The target is a nuclear transport factor 2 family protein from Alphaproteobacteria.

Target sequence: MMSQKELRDFFFDVLEGRDTSGFEASVHEDFIYIRETEMFTRDEFRDEVLSEFVNGTMVSSDLRVVFENEKVIILDANVTRGEAYVKITLCCMKKDGQLWRQMMTLDEIPRA

The binder is an antibody Fv, numbered sequentially along each chain.

Starting design: VH: QVQLQESGPGLVKPSQTLSLTCTVSAYSDIDGKYNNWIRQHPGKGLEWIGYIRNKDRTVYNPSLKSRVTISRDTSKNQFSLKLSSVTAADTAVYYCARDLDDETAFSWGQGTTLTVSS VL: DIQMTQSPSSLSASVGDRVTITCRASQNVLEFLAWYQQKPGKVPKPLIYSASNLESGVPSRFSGSGSGTDFTLTISSLQPEDVATYFCHQGLGRVDTFGAGTKLELK

Structure prediction before any mutation:
Amino acid sequence: MMSQKELRDFFFDVLEGRDTSGFEASVHEDFIYIRETEMFTRDEFRDEVLSEFVNGTMVSSDLRVVFENEKVIILDANVTRGEAYVKITLCCMKKDGQLWRQMMTLDEIPRA
Amino acid sequence: QVQLQESGPGLVKPSQTLSLTCTVSAYSDIDGKYNNWIRQHPGKGLEWIGYIRNKDRTVYNPSLKSRVTISRDTSKNQFSLKLSSVTAADTAVYYCARDLDDETAFSWGQGTTLTVSS
Amino acid sequence: DIQMTQSPSSLSASVGDRVTITCRASQNVLEFLAWYQQKPGKVPKPLIYSASNLESGVPSRFSGSGSGTDFTLTISSLQPEDVATYFCHQGLGRVDTFGAGTKLELK
């Protein structure tokens, strides 16, 4: 059974460590990811979203947990993708100790 | 109840590598748990060194990262600390510790004193 | 790293006194904070987990409160066996960090 700490560290492992080995244990079978106007299935999330962190297309920094309880985890981070520099917010619902629904929003961070 | 026992040499010379081992009681499997090393300098507070968990994933305190290696032997229910290029500043009591469940404090070993002296 | 600022660094109190020790985190650690008691020559003993939950076997005169950045350990009526150094510990950040400790002595 996955602990809250293990689930929380899945985000750190992917975003800071480029390590998706916890995917099968961390992500619910009915998982849905929403990014802006796009909706991703569990397999699409793995293959199309997580892969961008693994291959270095997206580089994150300052990942932090904004809120967490038994039902919800919210994180934010700064992300560079090419010339874009944004703050992402991940709002996630849990089911059976796994990520069940996740929405990502972003805000551009003004350059100096 | 999880029981942890540190073992190591007690005395190490400057520039050598400190090597410590923590044995976890057989009733608790180290795989899937956070297995930590913490140290306490004489008369001072506690410093987290790092952990190892399943699939040999490690995270180290940035202040020590260049000198630290934590490894494990799951068949012996053991995990180990190596700290290279030691100086007198590394003299401390070294503890192993485990995260049990969510929001639970560490379960601590007994500690072992390591002295760096020429 | 999340810095933990603990106050006071030392205090003296009499048996029966209410004792309050505080801990402030440099970032929001939610409720992922623990308190430990360490007597001279001994290993740290957990007292409080998740900011306010008493560990098994810890006397009820100990209590913890707070969330976010400001946390308090309270001993409602000090006993002679409570002489120790007390540490807070945050476990939310990637790097675990501890307060510098509060040395509690009898008057």
């Amino acid at each position: 059974m996955m602990s809250q700490k293990e689930l929380r560290d899945f985000f750190f492992d992917v975003l800071e460590g480029r390590d998706t080995s916890g995917f099968e244990a961390s992500v619910h079978e009915d998982f849905i990811y929403i990014r802006e106007t796009e909706m991703f299935t569990r397999d699409e999330f793995r293959d199309e979203v997580l892969s961008e962190f693994v291959n270095g297309t997206m580089v994150s920094s300052d990942l932090r947990v904004v809120f967490e309880n038994e039902k919800v985890i919210i994180l934010d981070a700064n992300v560079t993708r090419g010339e874009a520099y944004v703050k992402i917010t991940l709002c996630c619902m849990k089911k059976d100790g796994q990520l069940w629904r996740q929405m990502m929003t972003l805000d551009e961070i003004p350059r100096a | 109840q999880v029981q942890l026992q540190e073992s190591g040499p007690g005395l190490v010379k400057p520039s050598q590598t400190l090597s410590l081992t923590c044995t976890v009681s057989a009733y608790s499997d180290i795989d899937g748990k956070y297995n930590n090393w913490i140290r306490q300098h004489p008369g001072k507070g506690l410093e987290w060194i790092g952990y190892i968990r399943n699939k040999d994933r490690t995270v180290y305190n940035p202040s020590l990262k260049s000198r630290v290696t934590i490894s494990r032997d799951t068949s012996k229910n053991q995990f180990s600390l190596k700290l290279s290029s030691v100086t007198a500043a590394d003299t401390a009591v070294y503890y192993c510790a485990r995260d049990l469940d969510d929001e639970t404090a560490f379960s601590w070993g007994q500690g072992t004193t390591l002295t760096v002296s020429s | 790293d999340i810095q933990m600022t603990q106050s006071p660094s030392s205090l003296s109190a009499s048996v029966g006194d209410r004792v309050t020790i505080t801990c402030r985190a440099s970032q929001n650690v939610l409720e992922f904070l623990a308190w430990y008691q360490q007597k001279p020559g001994k290993v740290p003993k957990p007292l409080i987990y998740s900011a306010s939950n008493l560990e098994s076997g810890v006397p009820s005169r100990f209590s913890g409160s707070g969330s976010g950045t400001d946390f308090t350990l309270t001993i409602s009526s000090l006993q002679p066996e409570d002489v120790a150094t007390y540490f807070c510990h945050q476990g939310l950040g990637r790097v675990d960090t501890f307060g510098a400790g509060t040395k509690l002595e009898l008057k």

The site on the target combines a helix, bearing Gln4, Lys5, Glu6, Arg8, Asp9, Phe12 and Asp13, with a strand running from Arg64 to Glu68. All structures and outcomes here come from computation, with nothing measured in an experiment.

## Design 1: heavy-chain 53

Q: Heavy-chain Arg53 forms a salt bridge with target Glu6. What does R53F do?

A: It ranks better than the start and is carried forward. Phe53 lies against Glu6, and heavy-chain Tyr51 gains contact with target Lys5. An exposed salt bridge may be worth less here than a ring covering the glutamate's carbon atoms.

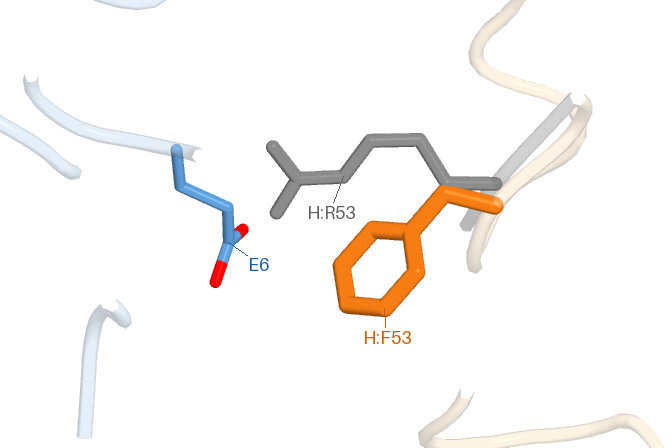
Heavy-chain R53F beside target Glu6, with the old side chain in gray, the new one in orange and the target in blue. Each close-up shows one of several predicted models, with close polar atoms joined by dashes; the text goes by what most predictions agree on, which may be fewer bonds.

## Design 2: heavy-chain 51 and CDR-L3

Q: Heavy-chain Tyr51 touches target Lys5 and hydrogen-bonds to Asp9. Light-chain Gly91 bonds through its backbone to target Arg8, Leu92 rests on target Arg8 and Val65, and Asp96 grazes Lys5. How does heavy-chain Y51F fare with light-chain G91S, L92Q and D96E?

A: The combination ranks far worse and is dropped. Glu96 pairs with Lys5 and Ser91 keeps the backbone bond, but Phe51 loses the Asp9 bond and Gln92 leaves Arg8. Either loss could contribute.

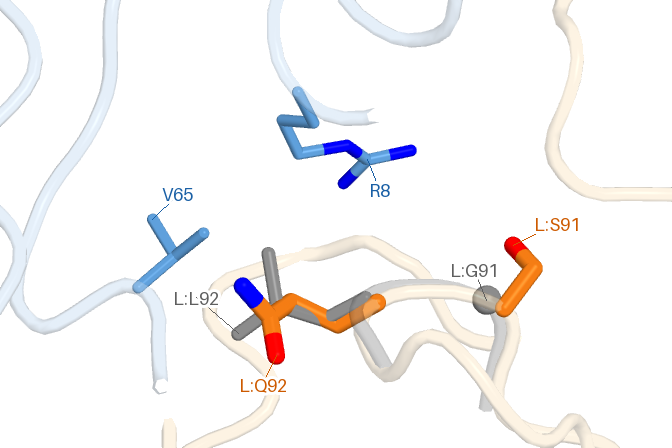
Light-chain L92Q and G91S with target Arg8 and Val65.

## Design 3: light-chain 32

Q: Light-chain Phe32 only brushes target Gln4, Arg8 and Glu68. What follows when F32Y adds a hydroxyl?

A: The mutation is predicted to stabilize the complex and is kept. Tyr32 lies against Arg8 and hydrogen-bonds to both Arg8 and Glu68. The hydroxyl probably reaches polar partners that the bare ring cannot use.

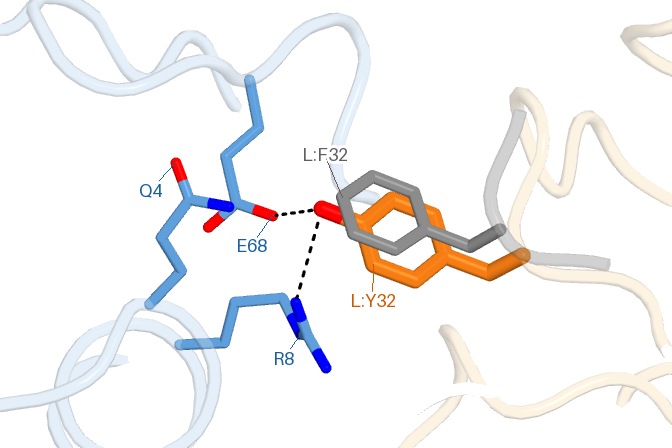
Light-chain F32Y among target Gln4, Arg8 and Glu68.

## Design 4: light-chain 92

Q: Light-chain Leu92 sits against target Arg8 and Val65. What happens when L92V shortens it?

A: The ranking hardly moves, so leucine stays. Val92 touches only Val65. Heavy-chain Tyr34 gains contacts with target Glu6 and Asp9, while light-chain Arg94 loses its Asp9 salt bridge, and these changes may offset each other.

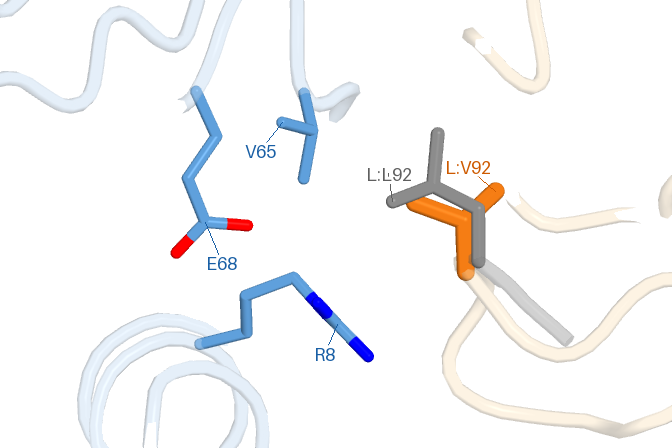
Light-chain L92V near target Arg8, Val65 and Glu68.

## Design 5: light-chain 92 again

Q: And if light-chain L92F replaces that same leucine, on target Arg8 and Val65, with a ring?

A: This is computed to be strongly unfavorable and is discarded. Phe92 keeps both contacts and adds a backbone bond to Arg8. However, light-chain Tyr32 loses its bond to target Glu68, and light-chain Gln27 no longer rests on target Arg64. The bulkier side chain may disturb its neighbors' fit.

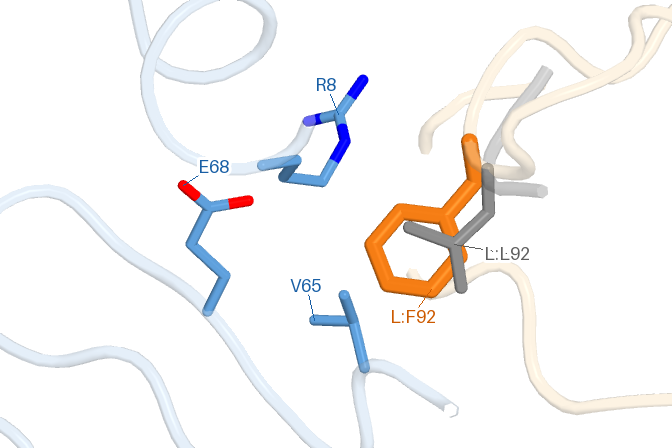
Light-chain L92F near target Arg8, Val65 and Glu68.

## Design 6: heavy-chain 34 and 57 with CDR-L3

Q: Heavy-chain Tyr34 touches target Lys5 and bonds to the Glu6 backbone, while heavy-chain Arg57 pairs with target Asp9 and Asp13. Light-chain Gly91 skims target Arg8, and Leu92 contacts Arg8 and target Val65. What comes of heavy-chain Y34F and R57K plus light-chain G91D and L92V?

A: This ranks better, and all four mutations enter the best design so far. Phe34 covers Lys5 and Glu6, Lys57 keeps the Asp13 bridge, and Val92 keeps Val65. Light-chain Asp91 and Asp96 both pair with Lys5, although light-chain Tyr32 loses its Arg8 bond. No single mutation can be given the credit.

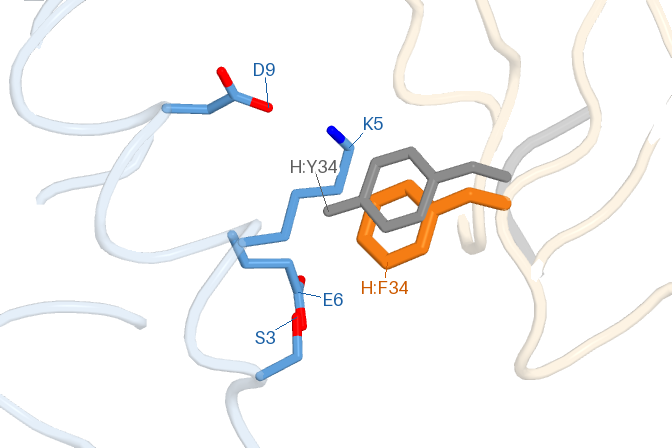
Heavy-chain Y34F with target Ser3, Lys5, Glu6 and Asp9.

## Design 7: light-chain 91

Q: Light-chain Asp91 has a salt bridge to target Lys5 and a backbone bond to target Arg8. How does D91A compare?

A: It is computed to be about neutral, and aspartate remains. Ala91 preserves the backbone bond, while the Lys5 bridges from both position 91 and light-chain Asp96 disappear. They seem to add little, though a new bond from heavy-chain Glu103 to target Ser3 may compensate.

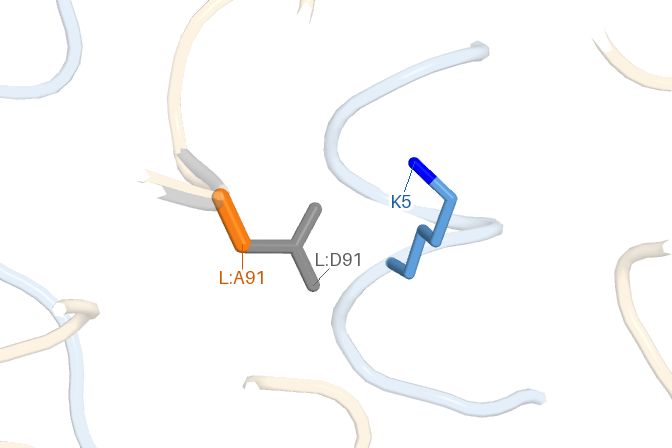
Light-chain D91A beside target Lys5.

## Design 8: light-chain 94

Q: Light-chain Arg94 pairs with target Asp9 and Asp13 and leans on Phe12. What is the effect of R94K?

A: It is predicted to destabilize the complex, so arginine stays. Lys94 still touches Phe12 but makes neither salt bridge. Arginine's longer reach and broad guanidinium group probably let it span two carboxylates a helical turn apart.

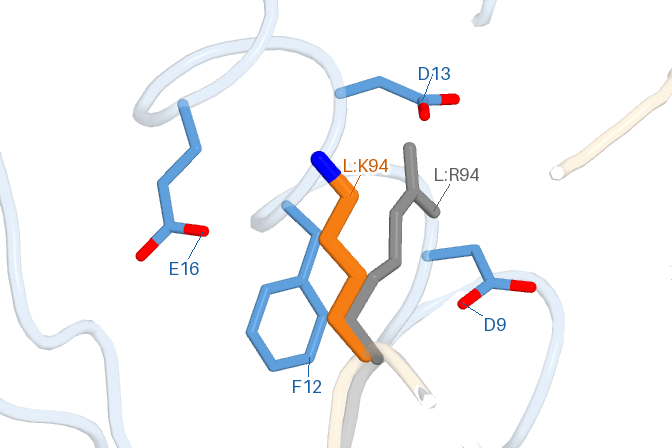
Light-chain R94K with target Asp9, Phe12, Asp13 and Glu16.

## Design 9: heavy-chain 34, CDR-L1 and CDR-L3

Q: Heavy-chain Phe34 covers target Lys5 and Glu6. Light-chain Leu30 and Val92 touch target Phe67 and Val65 respectively, and light-chain Tyr32 engages target Gln4, Arg8 and Glu68. Where does heavy-chain F34R rank when joined by light-chain L30W, Y32V and V92Q?

A: Far worse than the best design so far, and it is set aside. The binder cannot be placed reliably on the target, so there are no contacts to explain the result.

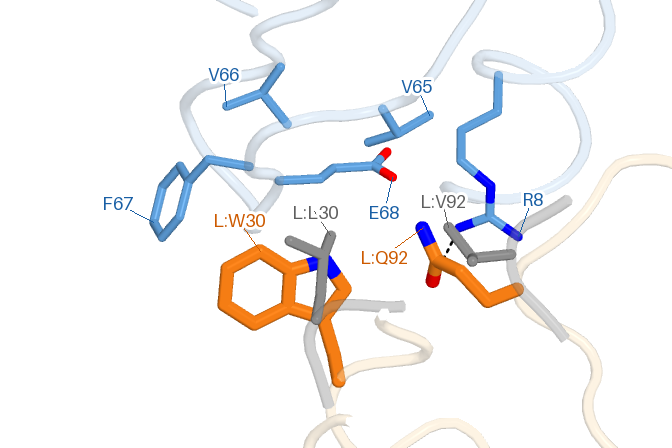
Light-chain L30W and V92Q with target Arg8 and Val65 through Glu68.

## Design 10: CDR-H1, CDR-H2 and light-chain 94

Q: Heavy-chain Phe34 contacts target Lys5 and Glu6, heavy-chain Tyr51 contacts target Lys5 and Asp9, and heavy-chain Val59 grazes Asp9. Light-chain Arg94 holds target Asp9, Phe12 and Asp13. What do heavy-chain F34D, Y51D and V59I with light-chain R94Y produce?

A: They are predicted to destabilize the complex greatly and are dropped. Asp34 pairs with Lys5, but Asp51 and Ile59 scarcely reach the target. Tyr94 keeps Phe12 and trades the salt bridges for a hydrogen bond to Asp13. Losing the heavy-chain rings and making the binder more negative near an acidic patch are both plausible costs.

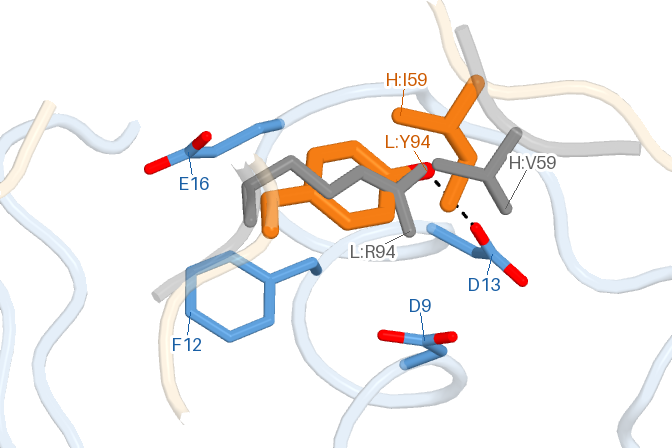
Light-chain R94Y and heavy-chain V59I with target Asp9, Phe12, Asp13 and Glu16.

## Design 11: light-chain 93

Q: Light-chain Gly93 makes only glancing contact with target Phe12. What does G93M bring?

A: The design ranks worse, and glycine is retained. Met93 lies against Phe12 and target Arg64, but light-chain Gln27 loses its packing on Arg64 and light-chain Asp96 its bridge to target Lys5. A side chain here may alter the loop's shape or seating.

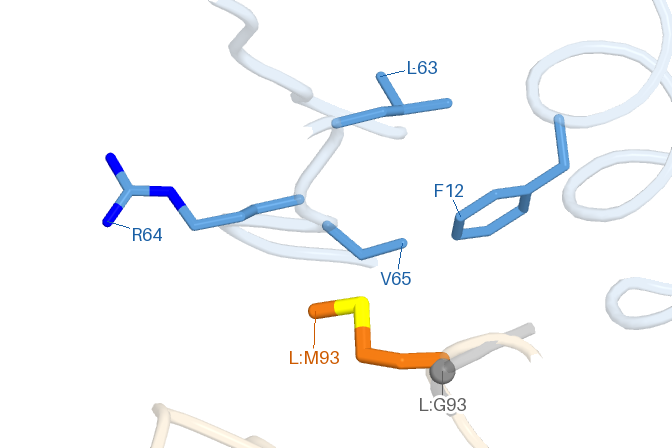
Light-chain G93M with target Phe12, Leu63, Arg64 and Val65.

## Design 12: light-chain 27

Q: Light-chain Gln27 rests on target Arg64 and hydrogen-bonds to it. How does Q27E fare?

A: It ranks about level and is not adopted. Glu27 keeps the contact and forms a salt bridge, whose benefit may be cancelled by the cost of stripping water from the charges.

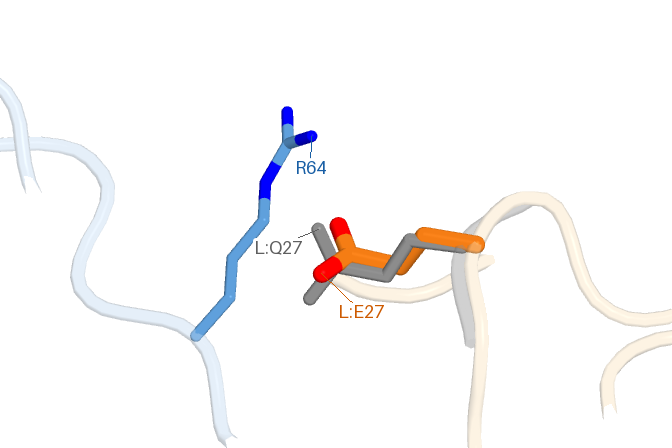
Light-chain Q27E beside target Arg64.

## Design 13: heavy-chain 51, CDR-L1 and CDR-L3

Q: Heavy-chain Tyr51 meets target Lys5 and Asp9. In the light chain, Leu30 touches target Phe67; Tyr32 engages target Gln4, Arg8 and Glu68; and Asp91 contacts Lys5 and Arg8. What about heavy-chain Y51E with light-chain L30A, Y32T and D91F?

A: The set is computed to be highly unfavorable and is discarded. Ala30 still touches Phe67, but Thr32 loses the tyrosine's hydrogen bonds and Phe91 cannot pair with Lys5. Glu51 does pair with Lys5, yet sits close to Asp9. That repulsion and the missing tyrosine contacts are likely contributors.

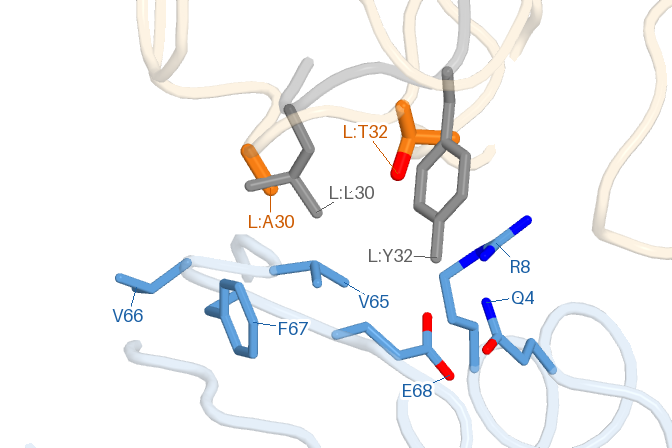
Light-chain L30A and Y32T with target Gln4, Arg8, Phe67 and Glu68.

## Design 14: heavy-chain 34, 35 and 53 with light-chain 93

Q: Heavy-chain Phe34 covers target Lys5 and Glu6, heavy-chain Phe53 touches Glu6, and heavy-chain Asn35 has no consistent target partner. Light-chain Gly93 skims target Phe12. How do heavy-chain F34Y, N35W and F53R with light-chain G93T rank?

A: Worse, so none is kept. Tyr34 bonds to target Asp9, Arg53 pairs with target Asp13, Thr93 meets Phe12, and Trp35 finds no steady partner. Meanwhile, heavy-chain Tyr51 and light-chain Arg94 lose their bonds to Asp9, suggesting that the new contacts come at the expense of existing ones.

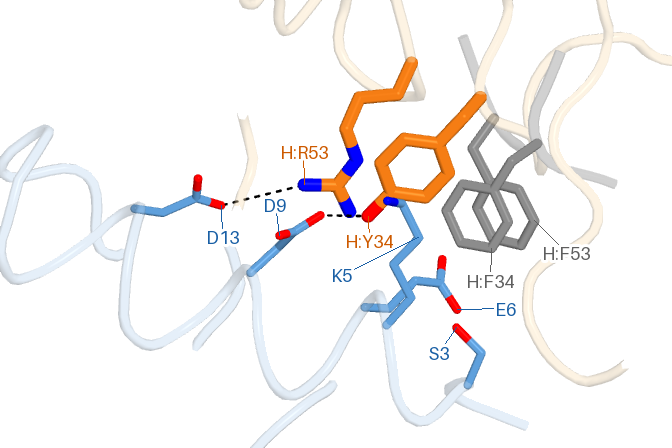
Heavy-chain F34Y and F53R with target Lys5, Glu6, Asp9 and Asp13.

## Design 15: light-chain 93 alone

Q: What does light-chain G93T do by itself, replacing the glycine that skims target Phe12?

A: It is computed to be unfavorable, and glycine stays. Thr93 rests on Phe12 and the light chain gains bonds to target Arg8. However, heavy-chain Tyr51 and light-chain Asp96 lose contacts with target Lys5, and light-chain Arg94 its bridge to target Asp9. As with methionine, the loop may miss glycine's small size or backbone freedom.

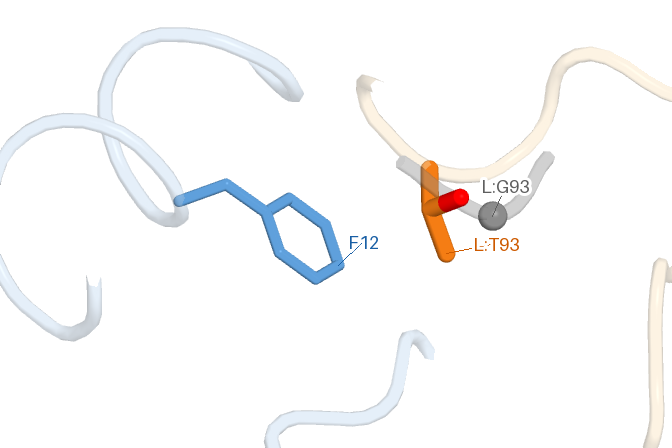
Light-chain G93T beside target Phe12.

## Design 16: heavy-chain 33, 34 and 53 with light-chain 93

Q: Heavy-chain Lys33 has no lasting target contact, heavy-chain Phe34 covers target Lys5 and Glu6, and heavy-chain Phe53 touches Glu6. Light-chain Gly93 grazes target Phe12. What results from heavy-chain K33D, F34Y and F53Y with light-chain G93T?

A: The design is predicted to destabilize the complex and is dropped. Tyr34 bonds to target Asp9, Tyr53 bonds to Glu6 and Thr93 touches Phe12, while Asp33 remains unengaged. The heavy-chain Tyr51 and light-chain Arg94 losses seen with G93T alone recur, so that mutation may account for the result.

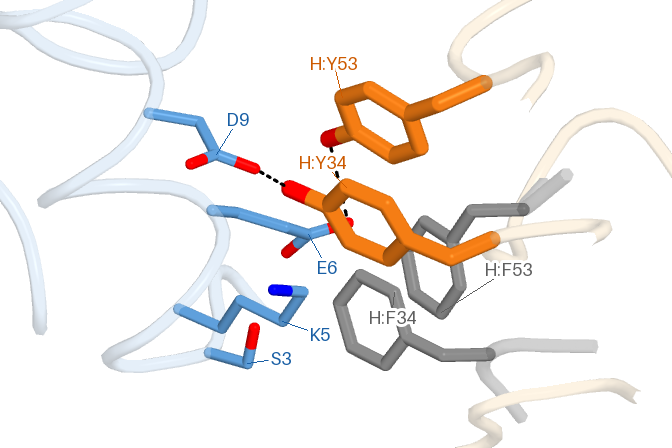
Heavy-chain F34Y and F53Y with target Ser3, Lys5, Glu6 and Asp9.

## What the predictions favor

Design 6 is the best overall, ranking far better than the start, with a confidently predicted interface. It carries heavy-chain Y34F, R53F and R57K and light-chain F32Y, G91D and L92V.

Final design: VH: QVQLQESGPGLVKPSQTLSLTCTVSAYSDIDGKFNNWIRQHPGKGLEWIGYIFNKDKTVYNPSLKSRVTISRDTSKNQFSLKLSSVTAADTAVYYCARDLDDETAFSWGQGTTLTVSS VL: DIQMTQSPSSLSASVGDRVTITCRASQNVLEYLAWYQQKPGKVPKPLIYSASNLESGVPSRFSGSGSGTDFTLTISSLQPEDVATYFCHQDVGRVDTFGAGTKLELK

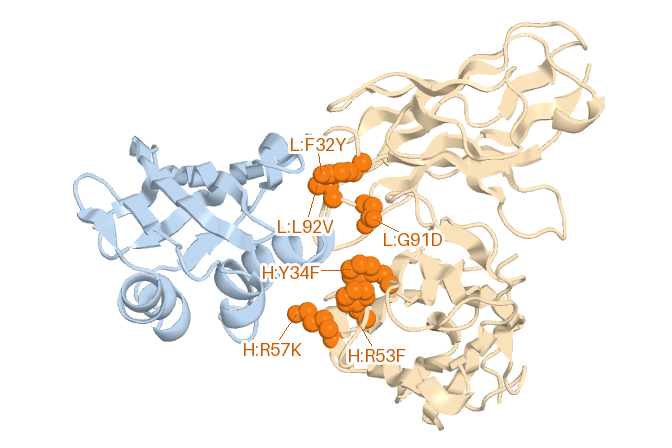
The final complex, with the target in pale blue, the binder in pale orange and side chains that differ from the start as orange spheres.

Along the target helix, the predictions favor aromatic rings over Lys5, Glu6 and Asp9: heavy-chain Phe53 most clearly, with heavy-chain Phe34 and Tyr51 supported only by combined mutations. They favor arginine at light-chain 94, spanning target Asp9 and Asp13 beside Phe12, and tyrosine at light-chain 32, linking the helix to target Glu68.

On the strand, light-chain Leu30 covers target Phe67, and target Val65 is suited by leucine or valine at light-chain 92. Additional salt bridges to target Lys5 or Arg64 appear optional.

The predictions argue against phenylalanine at light-chain 92, lysine at light-chain 94 and replacing light-chain Gly93, and more tentatively against acidic side chains near target Asp9. Each new contact should be weighed against those it displaces.